A minibinder against the molecular chaperone Tir

The starting design is a 70-residue helical minibinder that lays its second helix across strands of the molecular chaperone Tir from Spirochaetota, with its third helix alongside. All structures and effects on binding described here come from computation rather than experiment.

Target sequence: MNVERIERYLLALAVTYEKVSEDVWIINDPDKGLNQIVLFVDESLLTVRTKVMNYPVTDDKKSLRLFRELLQLNRDLVHGAYAIEDDYIILMDTLELETMDREELQASLDAIGLGLAEHYDRLKQFLPGHEQEA

Starting design: SSEEVKRRAAEMLGISENELLARIVLAVADGSLEEYERFVRAKAREKGVSEEEIDEYIEVIEEIAREIRQ

Co-folded model of the target and the binder:
């Protein structure tokens, strides 16, 4: 079963995780730089995602600067992408369950964890209450 | 039933039940559940869902959140 295979990979990677349901896991492994990353199965895909920030669009100029920054940062990511999801900005990747192996899952997790760590200082200026001089 | 309400909430949001659970898990983990609940209410109102049914969605989300915290 794909669910059992996903768990075997997480165990082989020695990642600290919690199973939330049959098809949903959360990773919190600060020693590996993996914080609050959720994995869930949706049909043929495993989605790996974490929330970057709540960002309801209210200011077109500020939003244009943020979205340009996100598109530029997407070029730095080895795997995955920043995305807008409702009023959130998320960092996510999708893997095809049938063909995914352990190394692909590891690469996805590593890219998300590294991206959050390296990009936070550039993105935090867009959070509410973080207005800074340009 | 709460399972039926969960399914209807996910359908209203245009996501799978697994994705709904994933979003609730993250909201609990980072302390943003109230923010997510406000988003769910706003989205449901935009789609013309009755206040009674919206309250059902929020109650199920809070039930799930309590289970996650245990």

Binder residues Leu21, Ala22, Val25 and Leu26 cover a hydrophobic patch formed by target Val20, Val24, Ile26, Val38 and Phe40. Around it, binder Arg23 pairs with target Glu85 and Asp86, and binder Asp30 with target Lys51. Each design is made from and compared with the reference, the best design so far. Residues belong to the binder unless identified as the target's.

1. Leu26Phe/Tyr36Glu is predicted to bind far worse. Phe26 keeps leucine's contacts with target Gln36 and Val38 and reaches target Lys51, but Glu35 loses its hydrogen bond to target Asn54. Position 36 has no steady target contact either way. The larger ring may shift the binder, or the new charge may unsettle helix 3.

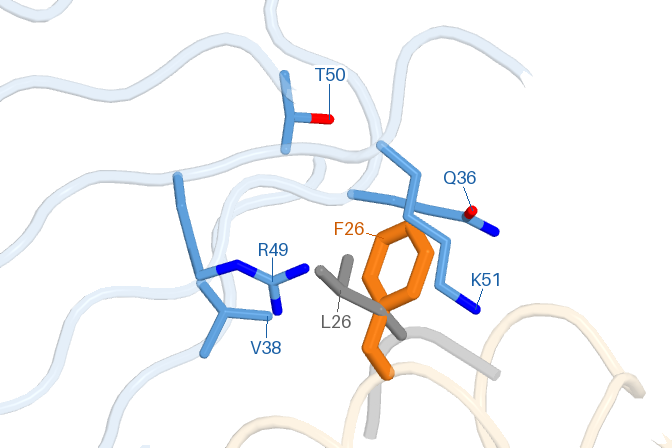
Leu26Phe beside target Gln36, Val38 and Lys51, with the old side chain gray, the new one orange and target residues blue. Dashes in these pictures mark polar contacts in a single prediction; the text follows the consensus of the predictions, so the two can differ.

2. With Ser32Glu/Glu35Trp, predicted affinity falls. Glu32 replaces serine's hydrogen bond to target Lys51 with a salt bridge and also bonds to target Asn54. Position 35 gives up its own bond to that asparagine and rests against target Asp87 and Tyr88. These plausible contacts do not explain the loss.

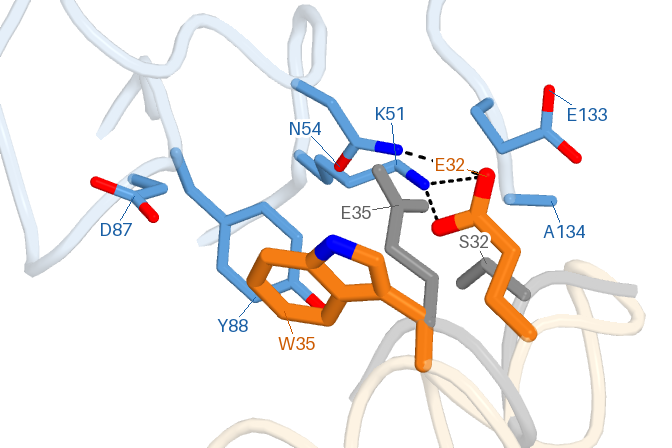
Ser32Glu/Glu35Trp with target Lys51, Asn54, Asp87 and Tyr88.

3. Glu19Val/Asp30Tyr brings a large predicted loss, and the binder cannot be placed reliably. In the reference, Glu19 lies against target Phe40, close to the acidic target Asp42 and Glu85. Any relief from removing its charge may be outweighed by altered packing or by losing Asp30's salt bridge to target Lys51.

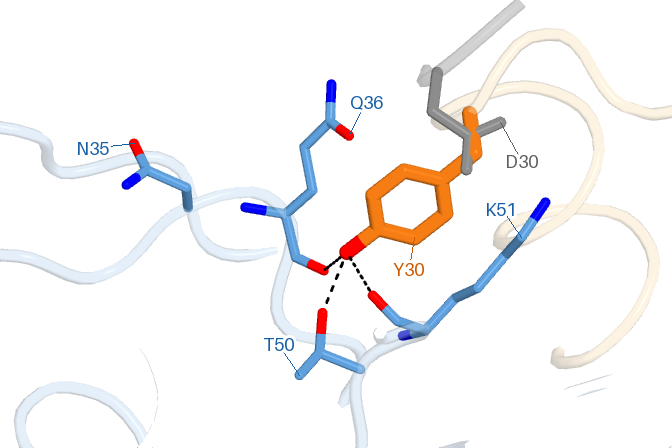
Asp30Tyr near target Gln36, Thr50 and Lys51.

4. Glu35Gln/Tyr36Met is expected to enhance affinity and becomes the reference. Gln35 keeps the hydrogen bond to target Asn54 and now touches and bonds to target Tyr88. A neutral amide may suit the neighborhood of target Asp87 better than a carboxylate. Met36, like tyrosine, makes no lasting target contact but could contribute indirectly.

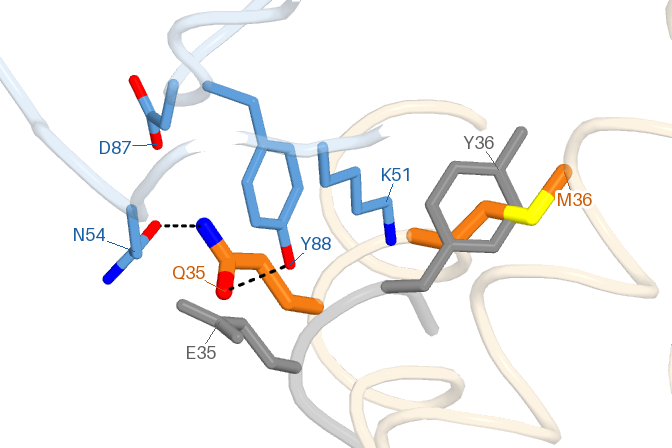
Glu35Gln/Tyr36Met with target Asn54, Asp87 and Tyr88.

5. Ala29Ser/Gln35Phe is predicted to be harmful. Ser29 preserves alanine's packing and backbone hydrogen bond with target Gln36. Phe35 touches target Asn54, Pro56, Asp87 and Tyr88 but cannot make glutamine's hydrogen bonds, suggesting that broader contact is a poor substitute at this polar site.

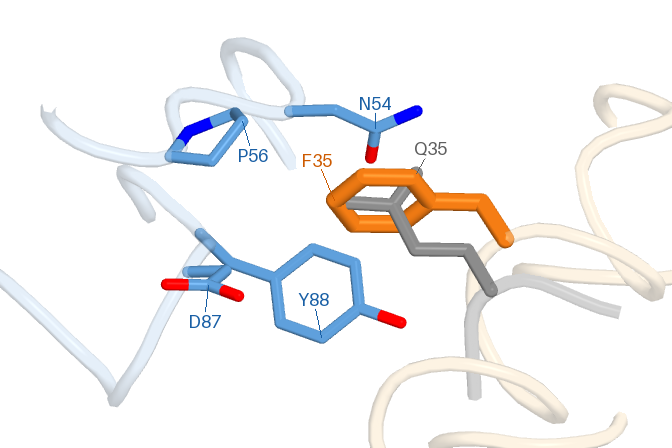
Gln35Phe among target Asn54, Pro56, Asp87 and Tyr88.

6. Glu19Tyr/Ala29Thr is predicted to bind worse. Tyr19 stays against target Phe40 and replaces repulsion from target Glu85 with a hydrogen bond, while Arg38 gains a salt bridge to target Asp87. However, Thr29 loses the backbone bond to target Gln36, and Leu26 moves from target Gln36 and Val38 to target Lys51 and Tyr88. Branched threonine may displace this end of helix 2.

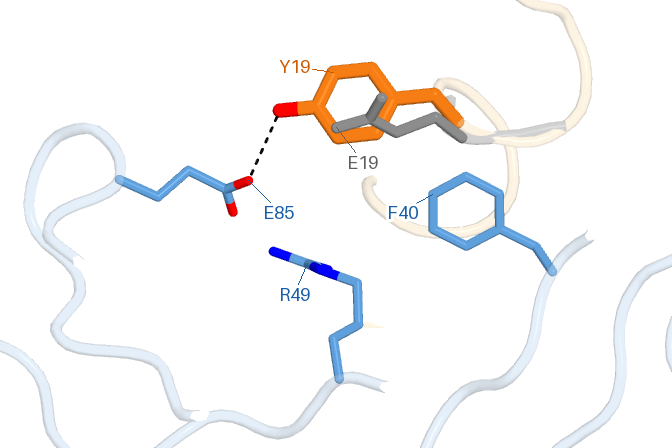
Glu19Tyr beside target Phe40, Arg49 and Glu85.

7. Predicted affinity falls sharply with Glu19Tyr/Leu26Val. Tyr19 again bonds to target Glu85, but the shorter Val26 touches only target Val38, losing target Gln36. The hydrogen bonds from Ser32 to target Lys51 and from Gln35 to target Tyr88 also disappear. Position 26 may need more reach, although tyrosine could share the blame.

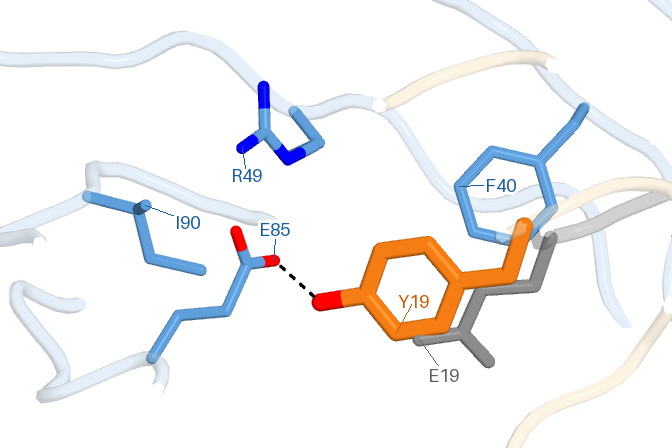
Glu19Tyr with target Phe40, Arg49, Glu85 and Ile90.

8. Leu13Arg/Ile58Val gives a predicted gain and is carried forward. Where leucine has no steady target contact, Arg13 reaches from helix 1 to form a salt bridge with target Asp86. Gln35 shifts from target Tyr88 to target Asp87, which Phe39 now also touches. Closer engagement of this acidic loop probably helps, though Val58, outside the interface, is not tested alone.

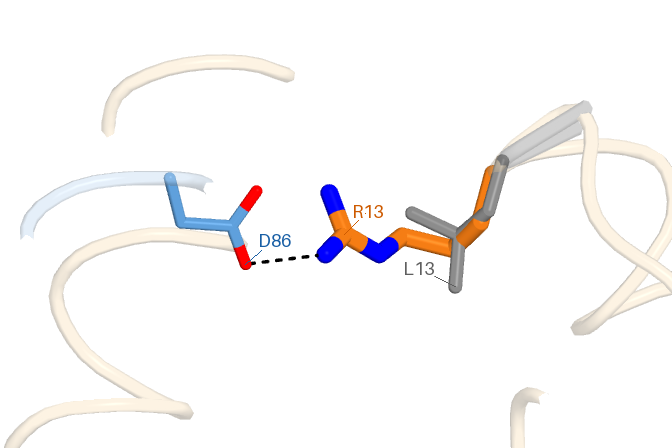
Leu13Arg and target Asp86.

9. Arg13Leu/Gln35Glu is expected to reduce affinity. These reversions remove the salt bridge to target Asp86 and the contacts of positions 35 and 39 with target Asp87; Glu35 bonds to target Asn54 and Tyr88. This supports the idea that the acidic loop prefers positive or neutral polar partners, without separating the two changes.

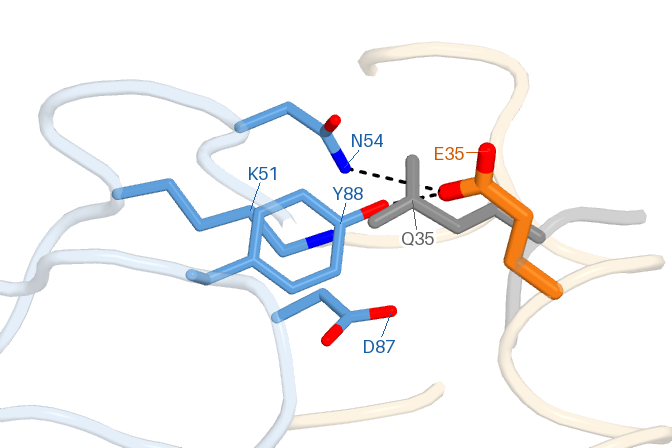
Gln35Glu near target Asn54, Asp87 and Tyr88.

10. Glu19Leu/Ala22Arg is predicted to bind far worse, with no dependable model of the complex. In the reference, both positions touch target Phe40, and Ala22 sits on the hydrophobic patch. A long, charged arginine probably cannot fit where a methyl group does.

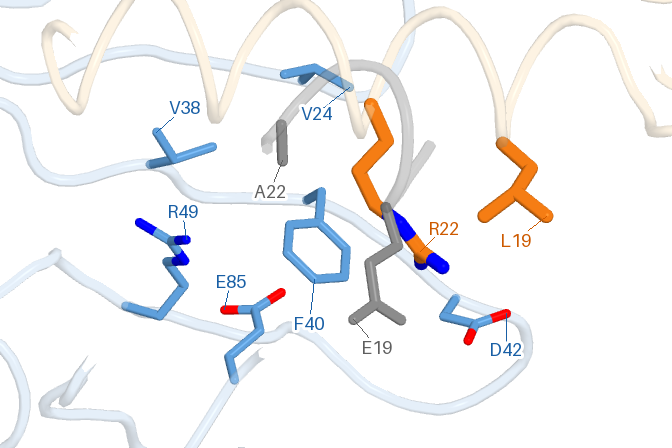
Glu19Leu/Ala22Arg with target Val38, Phe40, Asp42 and Glu85.

11. A large predicted loss follows Ala22Asp/Gln35Leu, and the binder's placement is uncertain. Aspartate would bring a charge onto the hydrophobic patch, while leucine cannot reproduce Gln35's hydrogen bonds to target Asn54 and Asp87. Either could account for the result.

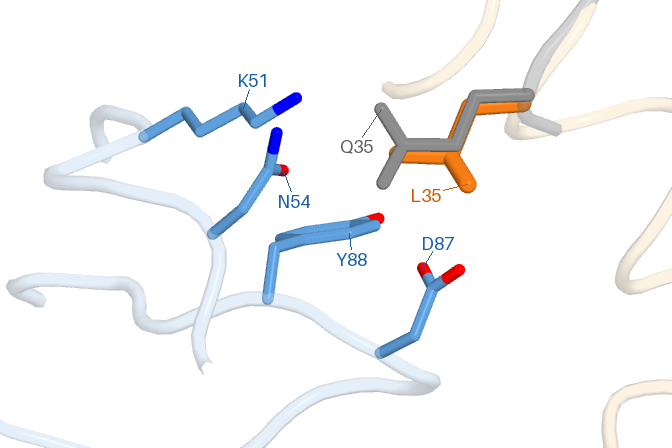
Gln35Leu, laid onto the earlier design's pose, near target Asn54, Asp87 and Tyr88.

12. Asn18Phe/Val25Tyr is predicted to be very harmful, and no clear binding arrangement emerges. In the reference, Asn18 bonds to the backbone of target Val41, and Val25 nestles against target Val20 and Ile26. Phenylalanine lacks the bonding amide, and both rings may be too bulky for this face.

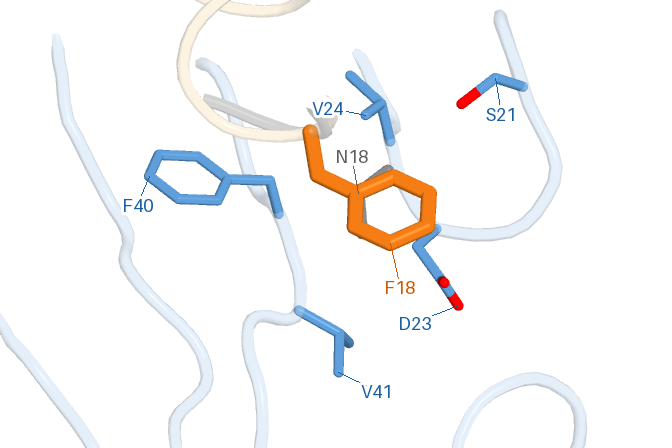
Asn18Phe beside target Asp23, Val24, Phe40 and Val41.

13. With Asn18Gln/Ala22Gln, predicted affinity falls steeply, and the new contacts cannot be assigned with confidence. Gln18 retains an amide, but its extra length may spoil the bond to target Val41. Gln22 may crowd target Phe40, consistent with the other designs that enlarge Ala22.

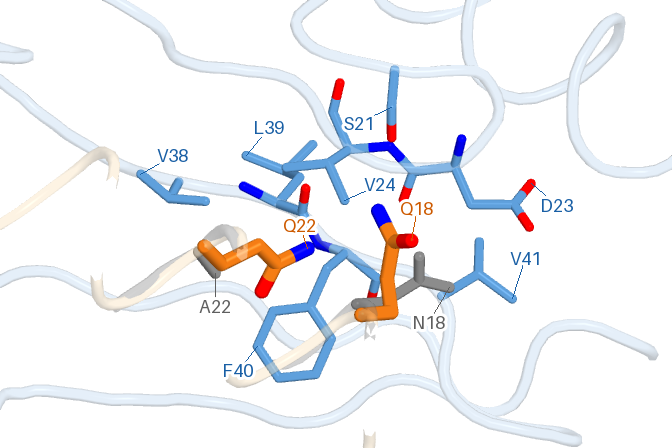
Asn18Gln/Ala22Gln, laid onto the earlier design's pose, with target Val24, Val38, Phe40 and Val41.

14. Ser16Lys/Ser32Asp is expected to reduce affinity greatly, leaving the binding geometry unresolved. In the reference, Ser16, in the loop before helix 2, only grazes target Phe40 and Asp42, while Ser32 bonds to target Lys51. Both new charges look complementary to these neighbors, so the contacts offer no clear explanation.

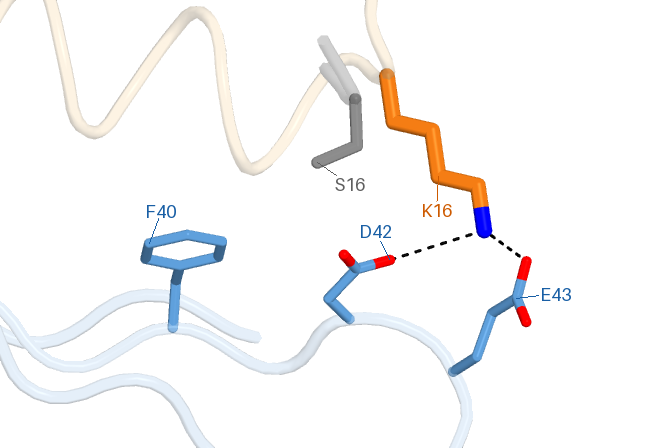
Ser16Lys near target Phe40, Asp42 and Glu43.

15. Predicted affinity rises with Leu26Gln/Glu67Arg, which becomes the reference. Gln26 keeps leucine's contacts with target Val38 and Thr50 and adds hydrogen bonds to the target backbone at Gln36 and Lys51. Asn18 trades its packing against target Val24 and Phe40 for a bond to target Asp23, and Glu19 no longer lies near target Asp42. The backbone bonds plausibly help, though Arg67, without steady contact, also makes the binder less negative toward an acidic target.

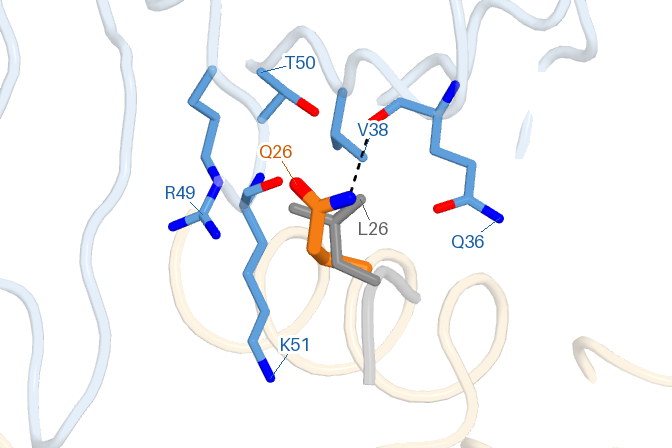
Leu26Gln among target Gln36, Val38, Thr50 and Lys51.

16. Glu19Ala/Gln26Val is predicted to bind far worse. Ala19 still touches target Phe40 and avoids repulsion from target Glu85, but Val26 loses glutamine's hydrogen bonds and touches only target Lys51. Ala29's backbone bond to target Gln36 disappears, Asn18 returns to its earlier contacts, and Ser32 bonds to target Tyr88. As in design 7, valine may be too short for this site.

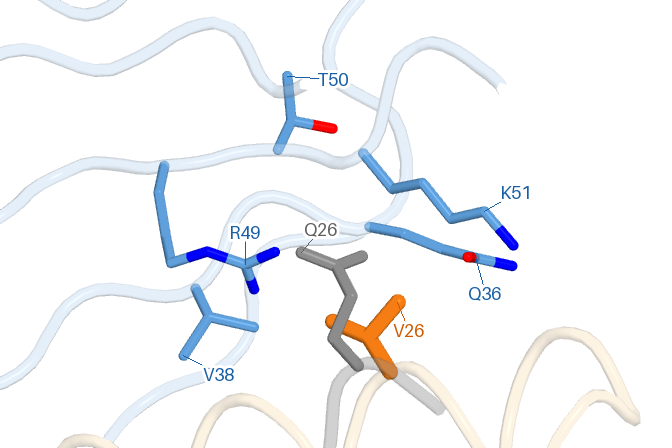
Gln26Val among target Gln36, Val38, Thr50 and Lys51.

Design 15 is the best overall, carrying Leu13Arg/Leu26Gln/Glu35Gln/Tyr36Met/Ile58Val/Glu67Arg. It is predicted to bind far better than the starting design, with a confidently modelled interface.

Final design: SSEEVKRRAAEMRGISENELLARIVQAVADGSLEQMERFVRAKAREKGVSEEEIDEYVEVIEEIARRIRQ

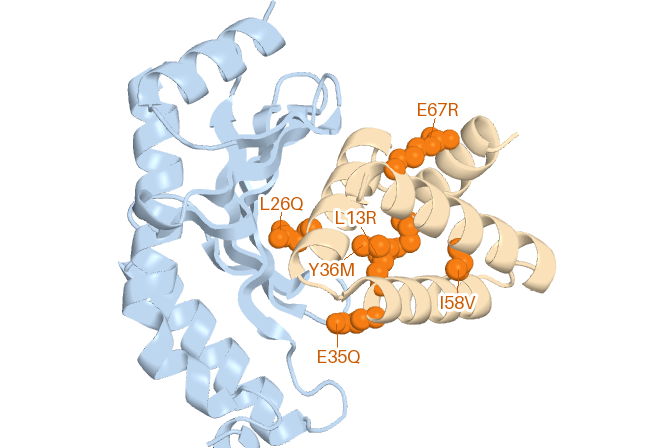
The final complex, with the target pale blue, the binder pale orange and side chains that differ from the start as orange spheres.

The predictions favor a compact hydrophobic face on helix 2: Leu21 and Val25 against target Val20 and its neighbors, and a small Ala22 against target Phe40. Hydrogen bonds flank this face, from the amides of Asn18 and Gln26 to the target backbone and from Ala29's backbone to target Gln36. The acidic target stretch from Glu85 to Asp87 appears to suit arginines at 13 and 23, a neutral amide at 35 and the ring of Phe39.

The predictions disfavor designs with larger residues at 18, 22, 25 or 29, valine or phenylalanine at 26, or acidic or hydrophobic residues at 35. No design replacing Glu19 improves on its reference, despite the like charge nearby. Because the changes come in pairs, these preferences for single positions remain inferences.